Substitutions in a minibinder against a Rap1a domain protein

The surface that this binder covered, on a Rap1a immunity protein domain-containing protein from Alphaproteobacteria, consisted of helices bearing both hydrophobic and charged side chains, a short strand and the adjoining loops. All structures and binding effects described here came from computation, and none was measured in a laboratory.

Target sequence: MRHLLLPAAAISLFAAPVQAMPVREFIARWTAVGKLGEMARLDPELRRLVNELEAILEAWRADVDKGKATGEPIACPPPRGQAKFDSDKLMAYFKALSPAEQEVELKDGLYAYLNKTYPCPMA

Starting sequence of the 71-residue binder: SASAARFRALRPSGPFYLYGGIESVPREELEEELRWVERALRSGAAPPELEEELREYRRELRRELRRRRRQ

The predicted pose of the binder on its target:
Amino acid sequence: MRHLLLPAAAISLFAAPVQAMPVREFIARWTAVGKLGEMARLDPELRRLVNELEAILEAWRADVDKGKATGEPIACPPPRGQAKFDSDKLMAYFKALSPAEQEVELKDGLYAYLNKTYPCPMA
Amino acid sequence: SASAARFRALRPSGPFYLYGGIESVPREELEEELRWVERALRSGAAPPELEEELREYRRELRRELRRRRRQ
Repeated sequence: MRHLLLPAAAISLFAAPVQAMPVREFIARWTAVGKLGEMARLDPELRRLVNELEAILEAWRADVDKGKATGEPIACPPPRGQAKFDSDKLMAYFKALSPAEQEVELKDGLYAYLNKTYPCPMA
Repeated sequence: SASAARFRALRPSGPFYLYGGIESVPREELEEELRWVERALRSGAAPPELEEELREYRRELRRELRRRRRQ
């Protein structure tokens, strides 16, 4: 009844923060919060989901910039502030993925969408 | 600021601008945002900490709209 429980609890605590949300879960959570209508913008769940998107978009923009410096950018988006991010188009793209494809991490799904949306011109 | 970026991104559908300041947003969209912020504040539905963020966002929107009128 004693000290064997501490190691298991500690392992359990670290396992949860390592797992990233799959595309399937993002679709479900985004859809659910959207049902709040105008009130969704005051709901902390929308804020959490948008924070996830913003973190990935920032990482993606950094990777684009890095690729430009090496001459092989992963995508060719317009300058900051001129690109619209359309959540309806993103959701349509995600919902069109097969069930297996929806099990990939949100970061990977979003990268694929962004790279497809902003292809670089051919040489 | 953090408040402006946070609320501009908080849309469950339609386009939004994740990066850059509000200075790149068309005037008509800033005016619509200001109307939404004022409705949200009047509704009383926002908790106190969110109310403070909404008031900061309102100040930013008003400041930008004033700046554009002087140009």

In the starting model, a binder loop containing L10, P12 and G14 crossed the target and led into a strand, where binder F16 paired its backbone with target F85. The binder's first helix presented E33, W36 and R39 to target E38, R41 and L42. Each mutant was made from, and compared with, the parent sequence, meaning the best design at that point.

The predicted verdict on L10M/G14P was essentially unchanged binding. Binder L10 had rested against target L46, R47 and V50, while the G14 backbone had hydrogen-bonded to target S87 and D88. Neither replacement held a steady contact, and the binder shifted, with its W36 gaining a hydrogen bond to the backbone of target E38. Proline lacks an amide hydrogen and restricts the backbone, which may explain the rearrangement, though the contacts did not explain why it cost so little. The parent sequence was kept.

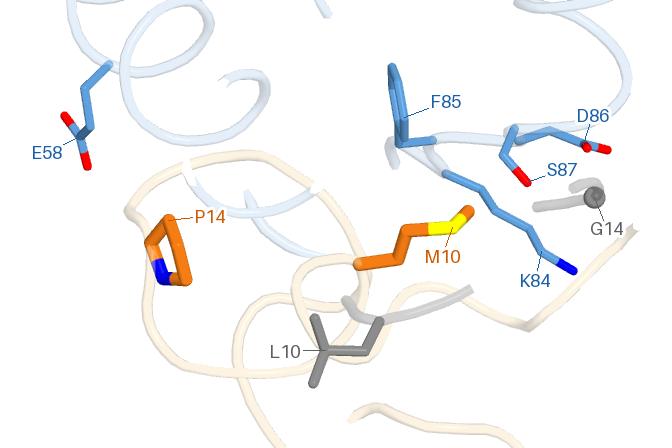
L10M/G14P near target F85, D86 and S87, with the old binder laid onto the new pose, old side chains in gray, new ones in orange and target residues in blue. In every panel, a dashed line is a polar contact in that particular model; only those that persist from model to model count as bonds in the text.

The grip of the S13Y/E33W mutant on the target was predicted to loosen. Binder S13 had only grazed target S87 and D88 from the loop, whereas E33, in the first helix, had formed a salt bridge with target R41. The mutant could not be placed reliably, so its contacts were unknown. Loss of the charge pair was a plausible cause, as was crowding by either large ring.

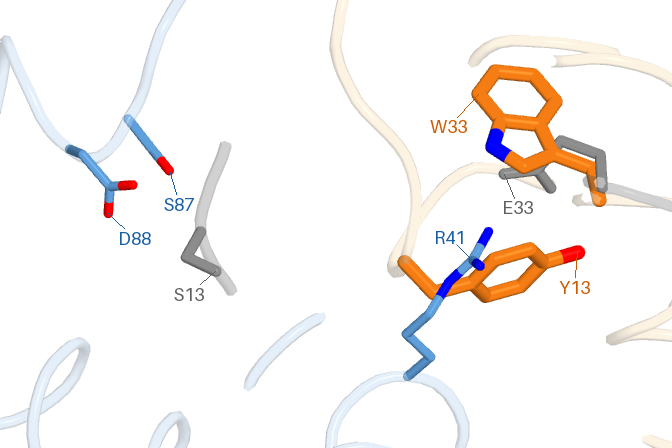
S13Y/E33W laid onto the parent's pose, beside target R41, S87 and D88.

Modelled binding to the target, given A9S/L10A, stayed about level. Alanine at binder position 10 only brushed target R41, L46 and V50, giving up the leucine's close packing. However, the backbone hydrogen bond to target R41 now came from binder S9 instead of position 10, and binder P12 gained contact with target G34. These adjustments may have offset the smaller side chain. Neither substitution was carried forward.

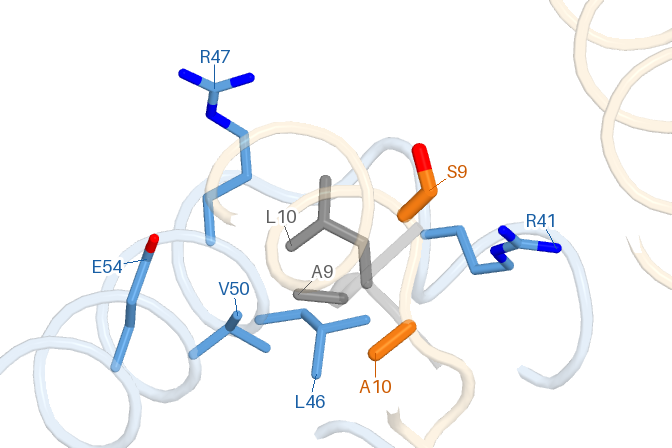
A9S/L10A with target R41, L46, R47, V50 and E54.

For Y17F/E33A, the computed verdict was reduced binding. Binder Y17 had lain against target K84 along the paired strands, and phenylalanine removed only its hydroxyl. Alanine at position 33 removed the carboxylate that had paired with target R41. No dependable arrangement emerged. Because S13Y/E33W had also fared worse, suspicion fell on the lost salt bridge, although neither mutant isolated it.

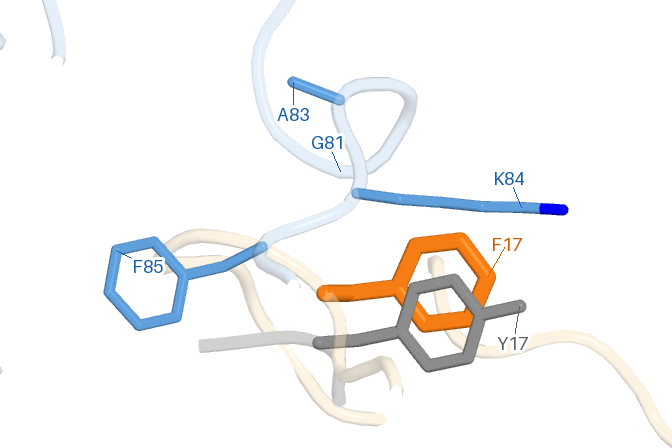
Y17F with target G81, A83, K84 and F85.

The predicted grip of R6D/L10I neither tightened nor loosened appreciably. Binder R6 had sat against target R47, placing positive charges close together, and the aspartate replacing it found no lasting partner. Isoleucine at position 10 preserved the backbone hydrogen bond to target R41 and the packing against target L46 and V50. A similar hydrophobic side chain thus seemed acceptable, while removing the like-charge pair brought no evident benefit. The parent sequence stayed in place.

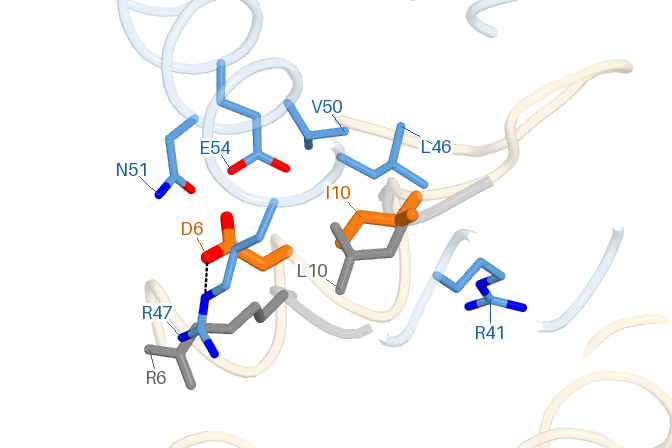
R6D/L10I with target R41, L46, R47 and V50.

Predicted binding, given P12L/E33I, dropped sharply. Binder P12 had nestled against target A40 and hydrogen-bonded through its backbone to target W30. The mutant had no trustworthy placement. Leucine may have relaxed a loop shape that proline held, but isoleucine also removed the charge facing target R41, so the blame could not be divided.

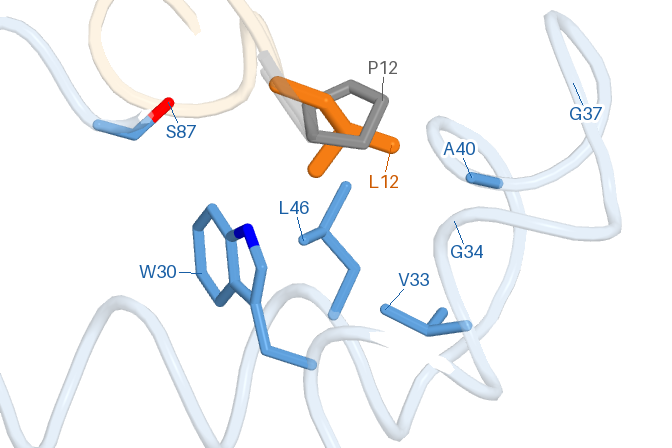
P12L with target W30, G34, A40 and L46.

The verdict on G14K/A46Y was greatly reduced binding in the prediction. Binder G14 had brought its backbone up to target S87 and D88, and binder A46, in the loop between the helices, had lightly touched target L42. Both small residues became large ones, and the bound arrangement was left uncertain. Either site may have lacked room, or the loop may have needed backbone angles that glycine adopts easily.

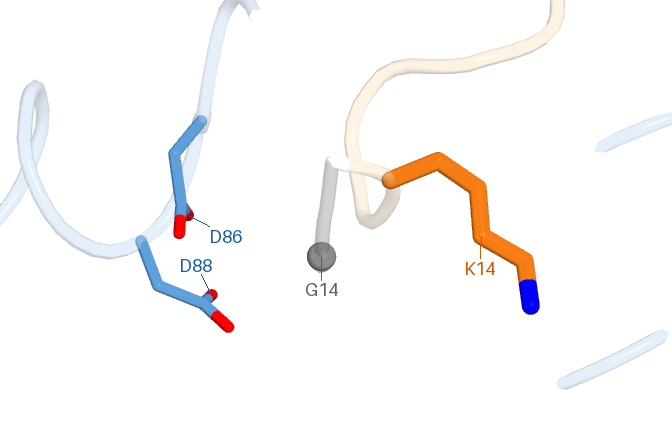
G14K laid onto the parent's pose, beside target D86 and D88.

The modelled grip of G14Y/W36H loosened greatly. Besides replacing the glycine next to target S87 and D88, this mutant removed the binder tryptophan that had spread across target E38, R41 and L42. Histidine offers a smaller, more polar ring that would probably cover that patch less well, but the new contacts could not be established. Since a mutant with proline at position 14 had been tolerated, any harm there more likely reflected bulk than a strict need for glycine.

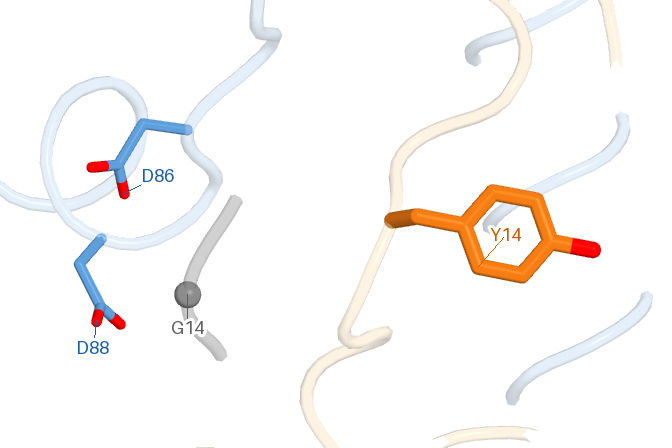
G14Y laid onto the parent's pose, beside target D86 and D88.

With R6I/P12E, computed binding fell steeply. Binder R6 had adjoined target R47, and P12 had met target W30 and A40, but neither replacement could be located with confidence. R6 had been replaced without evident cost in R6D/L10I, making position 12 the likelier cause. Glutamate there would both free the backbone and bring a charge toward a largely hydrophobic surface.

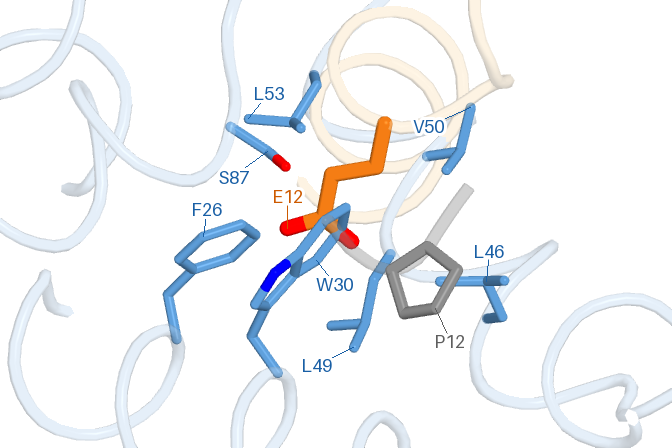
P12E laid onto the parent's pose, near target W30, L46, V50 and L53.

The predicted verdict on W36R/R39M was much weaker binding. In the binder's first helix, W36 had covered target E38, R41 and L42, while R39 had formed a salt bridge with target E38. The mutant yielded no reliable complex. Methionine cannot supply that bridge, and arginine at position 36 would trade a broad aromatic face for a positive charge near target R41, so both could have contributed. The starting design remained the parent sequence.

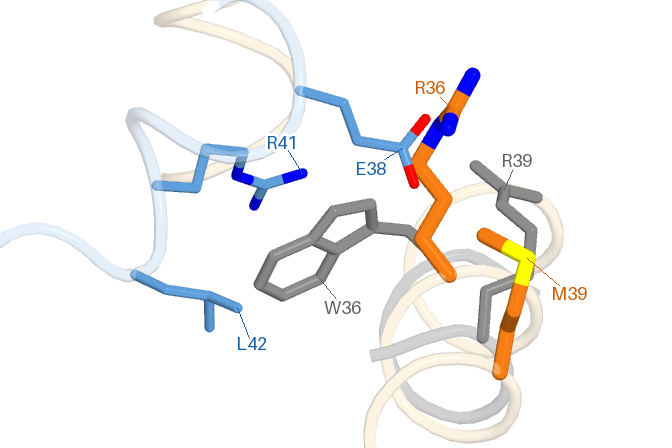
W36R/R39M laid onto the parent's pose, beside target E38, R41 and L42.

The grip of F7W/A45Q was predicted to tighten. Binder W7 kept the backbone hydrogen bond that F7 had made to target R41 and added packing against target L42. Between the binder's helices, Q45 settled against target M39, which alanine had scarcely reached. Binder A46 also closed onto target L42, and binder R6 gained a salt bridge with target E54. Fuller coverage of the hydrophobic M39 and L42 side chains probably helped, though neither substitution was tested alone. Both entered the parent sequence.

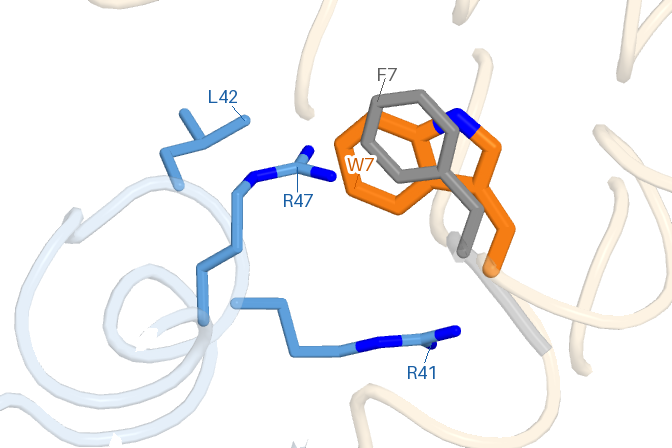
F7W with target R41, L42 and R47.

Modelled binding, given F16I/L18F, rose. Binder I16 retained the backbone pairing and packing with target F85 and also touched target W30 and S87. Just beyond the strand, binder L18 had contacted target L57 and F85, and phenylalanine extended that reach to target V50, L53 and E54. Although binder P15 and Y17 lost contact with target K84, the new pair may have better filled the hydrophobic space between the target's helix and strand. This mutant became the parent sequence.

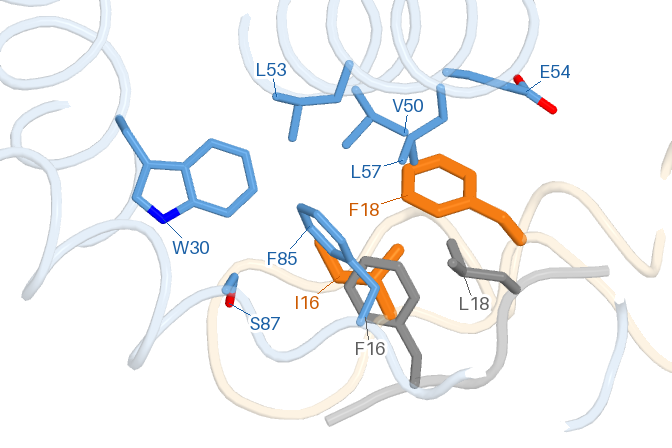
F16I/L18F with target W30, V50, L53, L57 and F85.

The computed verdict on A9N/I16F was improved binding. Binder A9 had only skimmed target V50, whereas asparagine, whose amide suits a carboxylate partner, hydrogen-bonded to target E54. Binder R6 lost its own bridge to that glutamate. The restored F16 kept the strand pairing and exchanged isoleucine's contacts with target W30 and S87 for target V50, L53, E54 and L57, while binder F18 reached target W60.

Phenylalanine at position 16 thus covered more of the target than it had at the start, a reminder that a residue's contacts depend on the surrounding sequence. The gain could have come from the hydrogen bond, the aromatic packing or both. Both substitutions were carried forward.

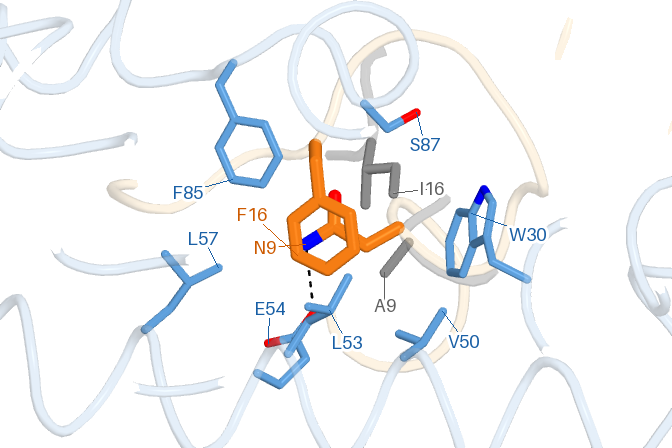
A9N/I16F with target V50, L53, E54, L57 and F85.

The predicted grip of N9L/L50M loosened markedly. Leucine at binder position 9 still touched target E54, but its side chain could not hydrogen-bond. In the binder's second helix, M50 made closer contact with target L42 than leucine had. Binder R6 recovered its bridge to target E54, yet binder F16 lost target V50, E54 and L57. This suggested that N9 had helped to seat the loop and strand, although an effect of M50 could not be excluded. The mutant was set aside.

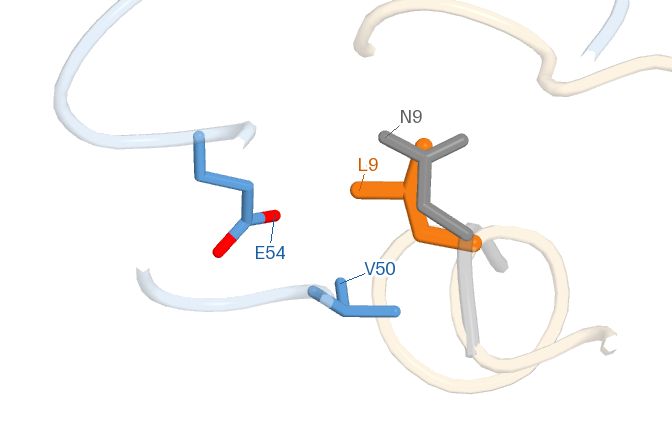
N9L with target V50 and E54.

Given N9S/L10A, computed binding dropped a long way. Serine at binder position 9 lost the hydrogen bond to target E54. Alanine at position 10 kept the backbone bond to target R41 and contact with target V50, but no longer reached target L46 or R47. Binder F16 again lost target V50. The same serine and alanine had been tolerated in the starting design, which had no N9 hydrogen bond to lose, and that difference may explain their cost here. The parent sequence was retained.

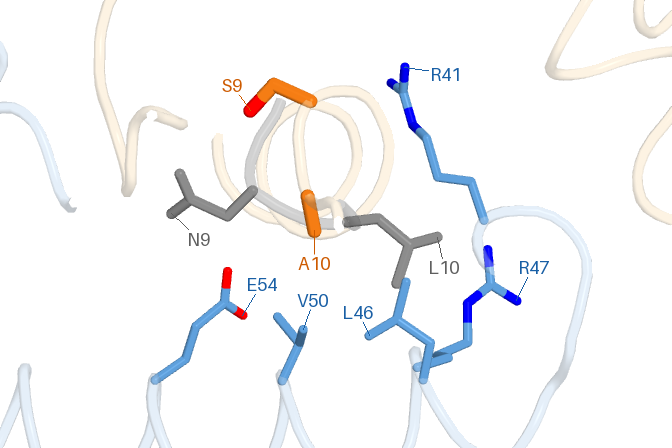
N9S/L10A with target R41, L46, R47, V50 and E54.

The modelled verdict on S13H/W36S was greatly reduced binding. Binder H13 leaned on and hydrogen-bonded to target D88, which serine had only grazed, and binder S36 hydrogen-bonded to target E38 and R41. However, the tryptophan's packing across target E38, R41 and L42 vanished, the binder shifted, and its W7 and L10 lost their backbone bonds to target R41. New hydrogen bonds apparently could not replace the large ring, perhaps because surface polar groups already bond well with water. This reading fitted the histidine and arginine mutants at position 36, though each carried a second substitution. Neither change was kept.

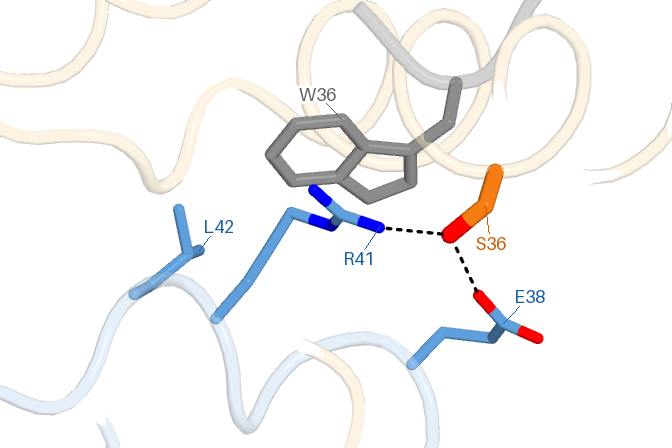
W36S with target E38, R41 and L42.

The best design overall was the one produced by A9N/I16F. It differed from the start by F7W/A9N/L18F/A45Q, position 16 having returned to phenylalanine. It was predicted to bind far better than the starting design, and its interface was modelled with confidence.

Final sequence: SASAARWRNLRPSGPFYFYGGIESVPREELEEELRWVERALRSGQAPPELEEELREYRRELRRELRRRRRQ

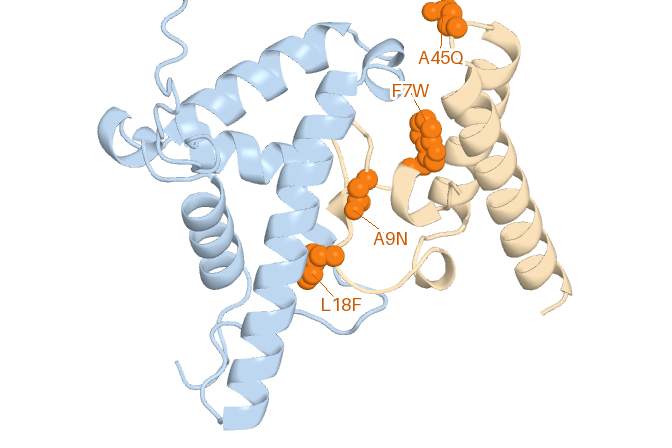
The whole final complex, with the target in pale blue, the binder in pale orange and the side chains that differ from the start as orange spheres.

Taken together, the predictions favored a binder that paired its backbone with the target strand at F85 and covered the neighboring hydrophobic surface with aromatic rings. In the best design, binder F16 lay against target V50, L53 and L57, and binder F18 reached target W60, P77 and Y118. In the preceding loop, they favored asparagine at position 9 to hydrogen-bond with target E54, proline at 12 beside target W30 and A40, and a compact residue at 14 beside target S87 and D88. Binder positions 6 and 10 seemed more forgiving, at least in the starting design.

Around target E38, M39, R41 and L42, the predictions favored tryptophan at binder position 36, flanked by glutamate at 33 and arginine at 39 as salt-bridge partners, along with the combination of tryptophan at 7 and glutamine at 45. They argued against replacing binder W36 with a polar or charged residue, neutralizing E33, exchanging P12, putting a long or bulky side chain at 14, or giving up the N9 hydrogen bond. Because the substitutions came in pairs, each preference at a single position remained an inference.